The target is the ribosome-associated translation inhibitor RaiA, from Pseudomonadota.

Target sequence: METPLQISFRNMDPSEAVEANVREKASKLERFFDRITSCRVVIEAPHRHHHKGKLYNVRIDLTVPGKELVVTHSGPGNHAHEDVYVAIRDAFGAAARQLEDHARKIREA

Starting binder: QPDYGNLTSSQLFFGFYDDWKRTGNPFWIELMLESEEDAQKYGEPFESEEDKERYIRNAKEALAAQ

The predicted pose of the binder on its target:
Amino acid sequence: METPLQISFRNMDPSEAVEANVREKASKLERFFDRITSCRVVIEAPHRHHHKGKLYNVRIDLTVPGKELVVTHSGPGNHAHEDVYVAIRDAFGAAARQLEDHARKIREA
Amino acid sequence: QPDYGNLTSSQLFFGFYDDWKRTGNPFWIELMLESEEDAQKYGEPFESEEDKERYIRNAKEALAAQ
């Protein structure tokens, strides 16, 4: 991936497998969406005594010309979101939708 | 705006297909195929198995025509 990518882990040790998954998704995002200039991903493991239960939180900060797009995937009660890879999949889906919404607004202006 | 936190992978499958149909962007096909695998991993039923199979076939045929 030529675009700068920063991956951070909160409330968990870094994982090579999780990093590889994020890098693959970010590379595909760069391939299919123009003008991404930076990407930062923060993965937070669930806290044992937190009211959110067992859910991972994934935040994606994207920079495009003139705008920063921020996605936070913080789902409430879906068992699939206990799987970090599903949380990452869905966070990148939300990011892609914001990129499409941004591109559409520019086209219609 | 969809709230992904409330949708299953089997439900998101159809949403990602619709995103592909609306935009033509192959990124959505990648997510659609992943959501099918994840739905199977967690035993999530699809609303229509026939539509699921047809959508996968349509997406793969479109990619092959490029």

All structures and shifts in binding described here come from computation, and no experiment has confirmed them.

## Design 1

What happens when the binder takes the swaps S9T, L12I, T23F and W28F? S9 hydrogen-bonds to the target's R89, L12 grazes R89 and D90, and T23 rests on E100. W28 lies against G93, A96, R97 and E100, hydrogen-bonding to the last.

Result: Predicted affinity falls, so the starting binder remains the incumbent, the design to beat. The pose shifts and T9 loses target R89, while I12 meets D90 and F23 meets E100. F28 reaches only A96 and E100, plausibly because it is smaller than tryptophan and lacks its hydrogen-bond donor.

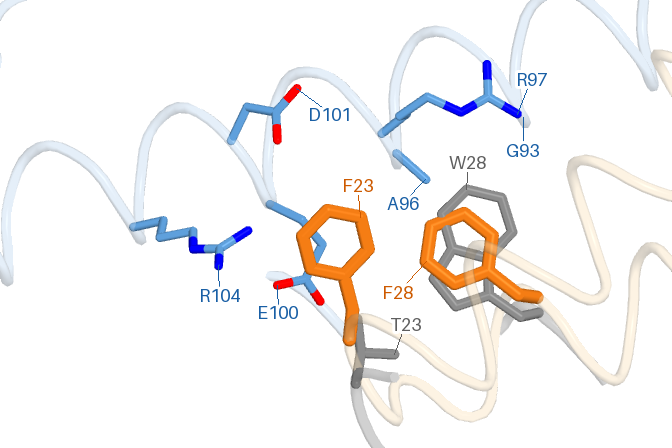
W28F and T23F near target G93, A96, R97 and E100, with old side chains gray, new ones orange and target residues blue. Each close-up shows one of several predicted models, with close polar atoms joined by dashes; the text goes by what most predictions agree on, which may be fewer bonds.

## Design 2

What does S35A do? This serine, in the binder's second helix, sits against the target's R89.

Result: The prediction is essentially level, and the incumbent stays. A35 only brushes R89, and the binder's K41 trades target D83 for E82 as its salt-bridge partner. The serine hydroxyl seems dispensable here.

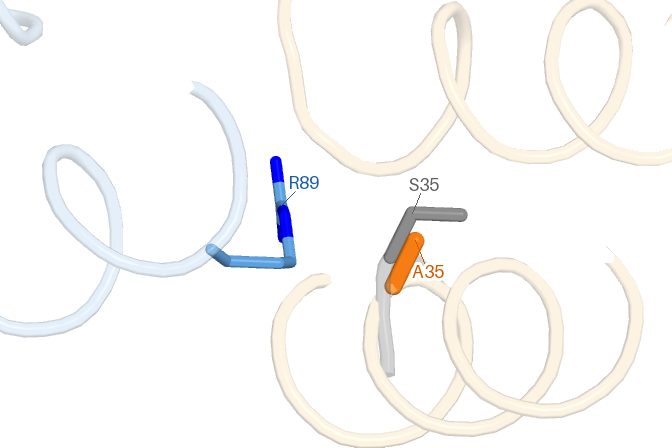
S35A beside target R89.

## Design 3

How do G5A, L12E and D38E fare? G5 skims the target's H73 and G75 to G77, and L12 skims R89 and D90. D38 touches V86 and forms a salt bridge with R89.

Result: This design is expected to be a weaker binder and is dropped. A5 has no steady contact, and E38 keeps target V86 but loses the salt bridge. E12 sits near target D90 and E38 near E82, so repulsion between acids may contribute.

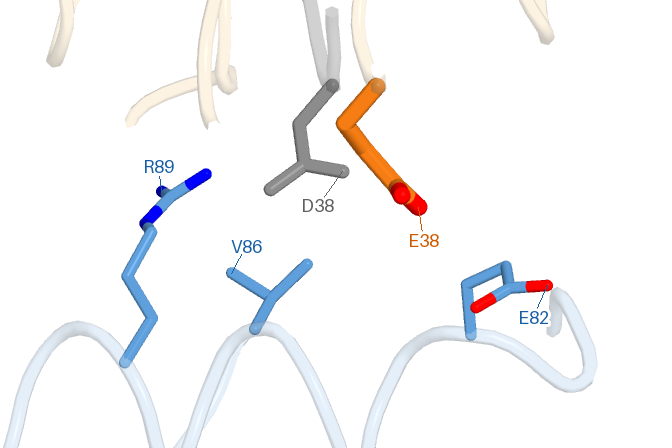
D38E with target E82, V86 and R89.

## Design 4

What is the effect of E34R? The binder's E34 forms a salt bridge with the target's K25.

Result: The predicted effect is strongly negative, with no reliable binding pose, and the incumbent stands. Arginine brings a positive charge toward target K25 and nearby R89, probably turning attraction into repulsion.

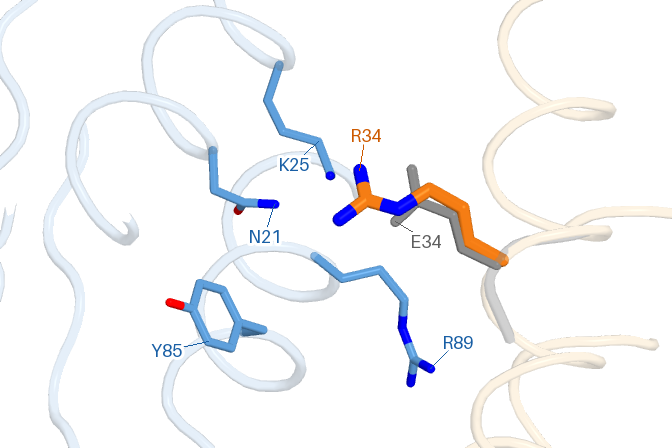
E34R, overlaid on the incumbent's pose, with target K25, Y85 and R89.

## Design 5

What about Y4H, L7Y, L12Y and T23H? Y4 lies across the target's D90, G93, A94 and R97, hydrogen-bonding to R97. L7 lightly touches N78, L12 grazes R89 and D90, and T23 rests on E100.

Result: By the model, this design is far less likely to bind, and it is discarded. Its placement is too uncertain to reveal new contacts. Losing Y4's broad footprint is a reasonable suspect, though any of the swaps could be responsible.

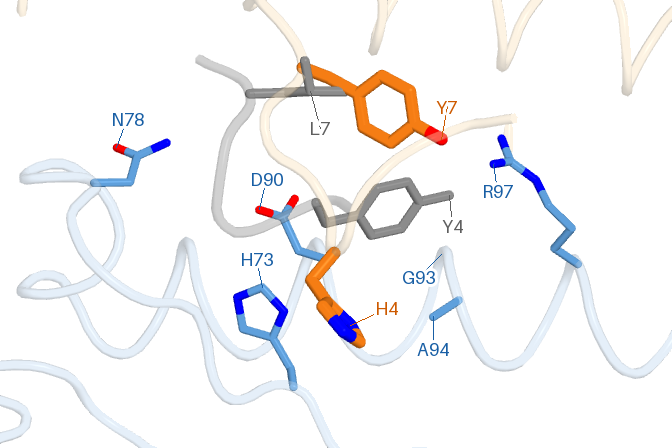
Y4H and L7Y, overlaid on the incumbent's pose, with target N78, D90, A94 and R97.

## Design 6

Where do L7M, E30H and E34Q lead? L7 brushes the target's N78, while E30 and E34 form salt bridges with K28 and K25, respectively.

Result: The design comes out ahead in the prediction and becomes the incumbent. M7 has no steady partner, and H30 still leans on target K28. Q34 hydrogen-bonds to K25 and the backbone of Y85, and lies against R89. An amide both donates and accepts hydrogen bonds without adding arginine's charge, which may suit this spot, although its share of the gain is not isolated.

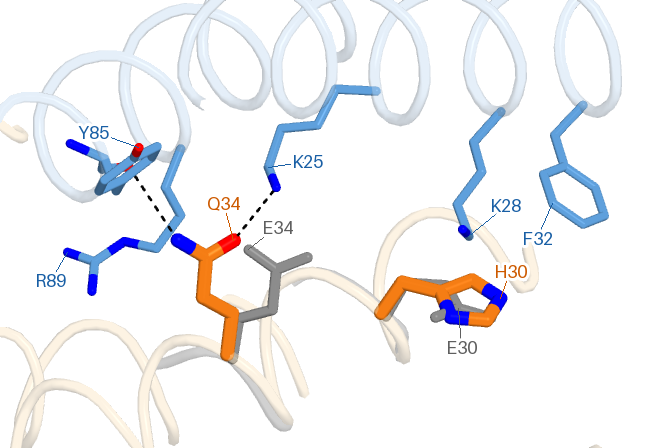
E34Q and E30H with target K25, K28, Y85 and R89.

## Design 7

What follows from P26L, L31K and D38A? P26 rests on the target's F32, and L31 lies at the fringe of K25, R89, F92 and G93. D38 touches V86 and pairs with R89, close to the like-charged D83.

Result: Predicted affinity falls sharply, no convincing complex emerges, and the swaps are dropped. K31 may be unwelcome between the target's positive K25 and R89, and losing the rigid proline could alter the start of the binder's second helix.

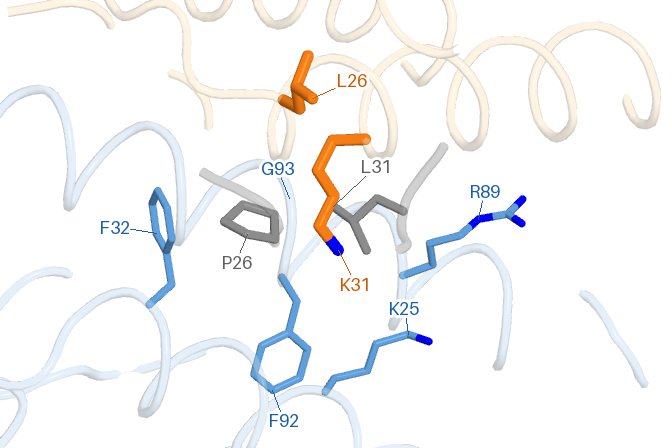
L31K and P26L with target K25, F32, R89 and F92.

## Design 8

What does T23S change? T23, in the binder's first helix, presses against the target's E100.

Result: This design is expected to be a stronger binder and takes over as the incumbent. S23 hydrogen-bonds to E100. Shedding threonine's methyl group presumably lets the hydroxyl turn toward the carboxylate, and this lone swap accounts for the predicted gain.

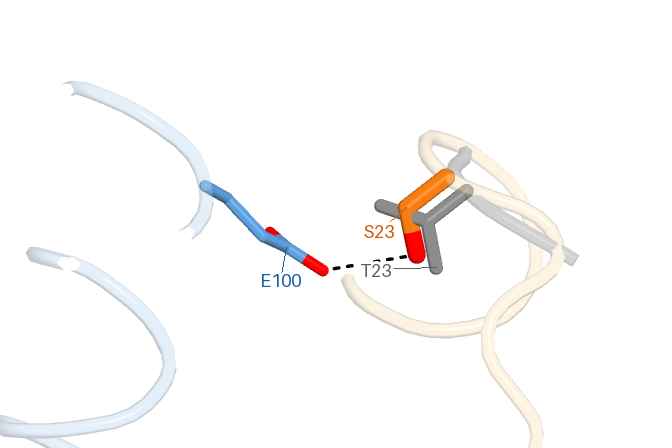
T23S beside target E100.

## Design 9

How does the binder respond to S9P, L12Q, N25L and H30V? S9 hydrogen-bonds to the target's R89, and L12 grazes R89 and D90. N25 bonds to the backbone of F32 and touches F33, while H30 contacts K28 and F32.

Result: The design comes out far behind in the prediction, without a dependable pose, and is set aside. Neither proline nor leucine has a side chain that can hydrogen-bond, so two polar links are probably lost.

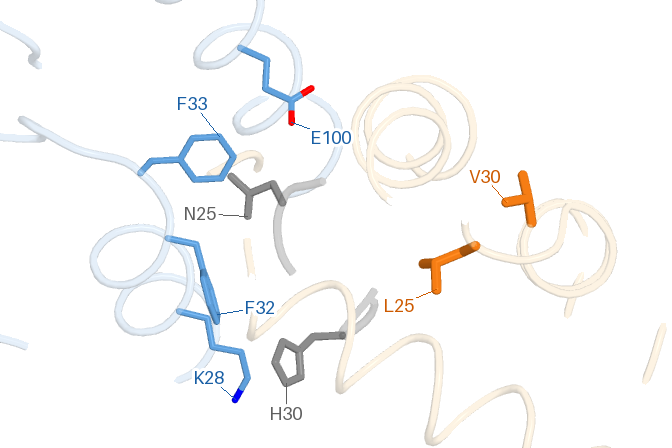
H30V and N25L, overlaid on the incumbent's pose, with target K28, F32 and F33.

## Design 10

What comes of S9N, G15I, D38L and N58E? S9 hydrogen-bonds to the target's R89, and D38 touches V86 while forming a salt bridge with R89. G15 and N58 have no steady target contact.

Result: Predicted affinity rises, and all four swaps enter the incumbent. N9 keeps the bond to target R89, I15 just reaches R97, and E58 stays clear. L38 settles against Y85 and V86, a hydrophobic fit that may outweigh the lost salt bridge. Elsewhere, binder Q1 and Y4 gain hydrogen bonds to the target's A94 backbone, while S23 loses its bond to E100.

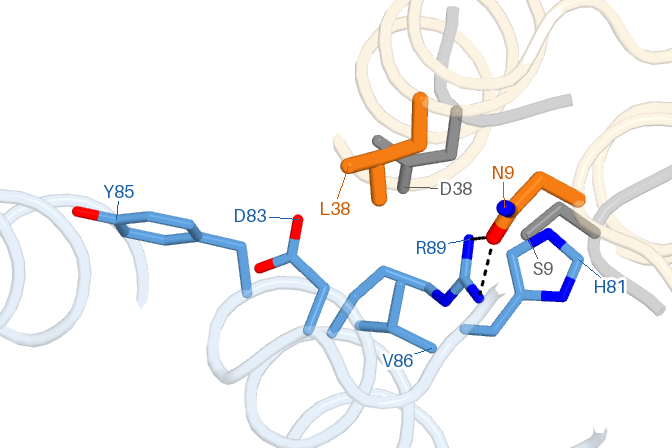
D38L and S9N with target Y85, V86 and R89.

## Design 11

What do N25Y, F27Y and E44D do? N25 hydrogen-bonds to the target's F32 backbone and touches F33. F27 nestles among K28, L29, F32, F33 and A96, and E44 has no regular partner.

Result: The predicted effect is heavily negative, with no trustworthy pose, so the incumbent holds. Y27 would bring a hydroxyl into a largely nonpolar pocket, and Y25 may be too bulky to keep the backbone bond.

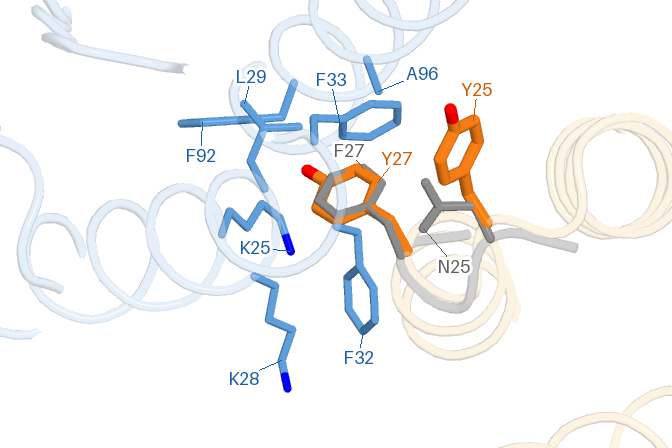
F27Y and N25Y with target K28, L29, F32, F33 and A96.

## Design 12

What happens with N9S, which restores the starting residue? The binder's N9 hydrogen-bonds to the target's R89.

Result: Predicted affinity is about unchanged, and the incumbent keeps N9. Serine makes the same bond, which suggests that the gain in design 10 comes from the other swaps.

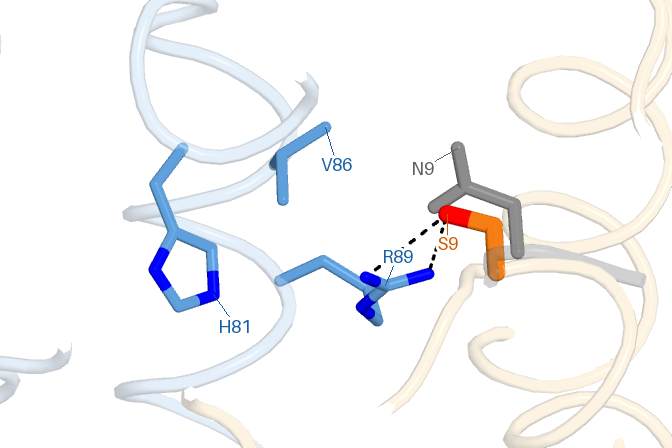
N9S with target H81, V86 and R89.

## Design 13

How do F16W, L38A and E44K play out? F16 lies against the target's R89, L38 covers Y85 and V86, and E44 makes no lasting contact.

Result: This design is expected to be a much weaker binder and is not kept. W16 still meets target R89 and K44 has no steady partner, but A38 gives up Y85 and V86 and merely grazes R89. The binder's bonds to the A94 backbone also vanish. Alanine is probably too short here, though it is not tested alone.

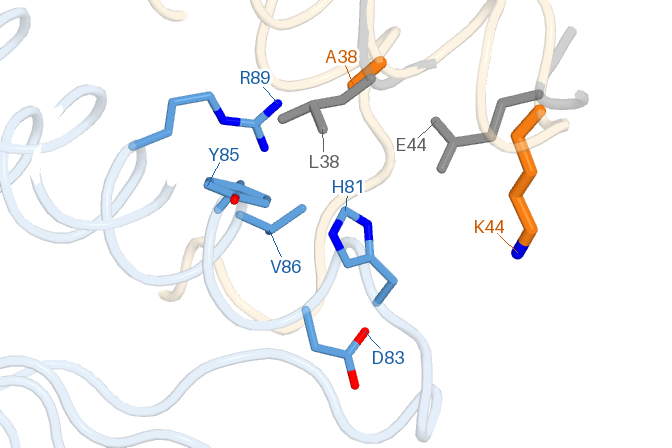
L38A and E44K with target Y85, V86 and R89.

## Design 14

What about Y4E, Q34M and L38N? Y4 contacts the target's H73 and D90 and bonds to the A94 backbone. Q34 hydrogen-bonds to K25 and leans on R89, while L38 covers Y85 and V86.

Result: The model rates binding far less likely and cannot place the binder with confidence, so the incumbent remains. Each swap has a possible cost: E4 puts an acid near target D90, M34 lacks the amide that bonds to K25, and N38 is polar against a hydrophobic patch.

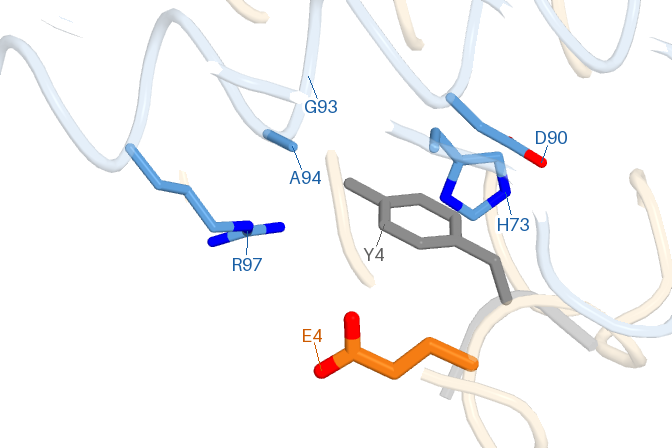
Y4E, overlaid on the incumbent's pose, with target H73, D90 and A94.

## Design 15

What is the effect of G5E, Q34M, L38F and K41Q? G5 skims the target's N78, Q34 engages K25 and R89, L38 sits on Y85 and V86, and K41 forms a salt bridge with D83.

Result: Predicted affinity falls steeply, the pose is unresolved, and nothing is carried forward. The polar links to target K25 and D83 probably suffer, and F38 may be too large for leucine's place.

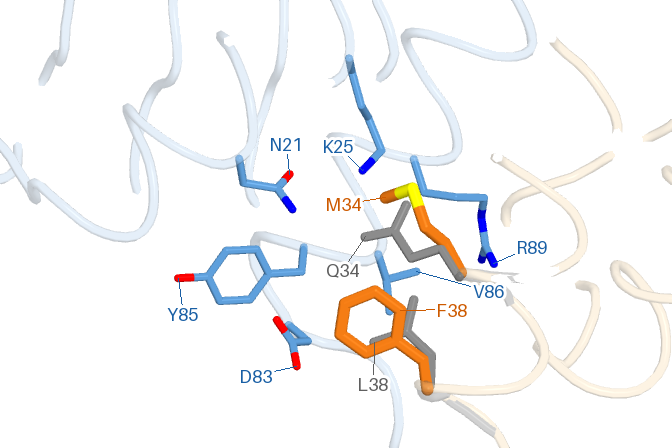
Q34M and L38F, overlaid on the incumbent's pose, with target K25, Y85, V86 and R89.

## Design 16

How do Q1E, F27Y, K41V and Y42F fare? Q1 touches the target's A94 and R97 and bonds to the A94 backbone. F27 sits among K28, L29, F32, F33 and A96. K41 and Y42 hold D83 by a salt bridge and a hydrogen bond, respectively.

Result: The design lands far behind in the prediction and is dropped. E1 only grazes target Q98, V41 grazes E82, and F42 moves onto N78, E82 and V86. Losing the bonds to D83 and A94 is a likely cause. Y27 keeps the same neighbors, so contacts alone reveal no cost from its hydroxyl.

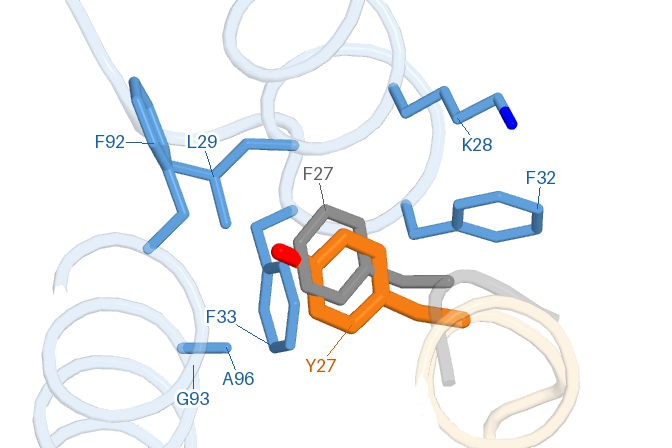
F27Y with target K28, L29, F32, F33 and A96.

## Design 17

What do N9Q, W28R and H30Y bring? N9 hydrogen-bonds to the target's R89, and H30 rests on K28. W28 spans G93, A96, R97 and E100, with a hydrogen bond to E100.

Result: The predicted effect is severely negative, no credible pose appears, and the incumbent stays. Replacing the broad indole with a flexible positive side chain beside target R97 is a plausible cause, though the accompanying swaps may also matter.

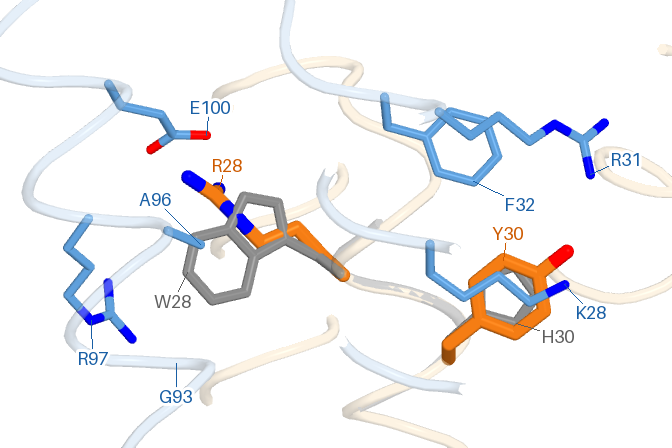
W28R and H30Y, overlaid on the incumbent's pose, with target K28, A96, R97 and E100.

## The overall best

Design 10 is the best, carrying L7M, S9N, G15I, T23S, E30H, E34Q, D38L and N58E. It comes out far ahead of the starting binder in the prediction, with a confidently modelled interface.

Final binder: QPDYGNMTNSQLFFIFYDDWKRSGNPFWIHLMLQSEELAQKYGEPFESEEDKERYIREAKEALAAQ

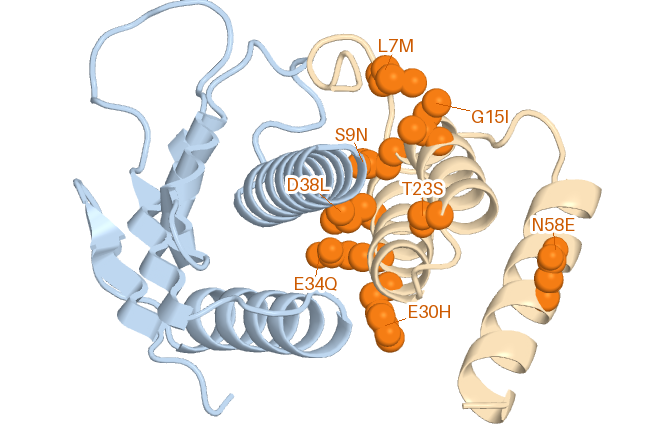
The whole final complex, with the target pale blue, the binder pale orange and side chains that differ from the start as orange spheres.

## What the target wants

The predictions favor an aromatic core, with binder F27 in the target's pocket of L29, F32, F33 and A96, and W28 across G93 to E100. They also favor Y4 near target D90 and A94, and a medium-sized hydrophobic residue such as L38 on Y85 and V86.

Around these, the model prefers well-placed polar groups: binder Q34 at target K25, N25 at the F32 backbone, Q1 at the A94 backbone, and K41 and Y42 at D83. Serine or asparagine serves at binder position 9 beside target R89, and serine is favored over threonine at 23, although its bond to E100 does not persist.

The predictions disfavor positive charge facing target K25, R89 or R97, added acids beside D90 or E82, and smaller residues at binder positions 4 and 28. Only E34R, T23S, S35A and N9S are tested alone, so the other preferences are inferences from combined swaps.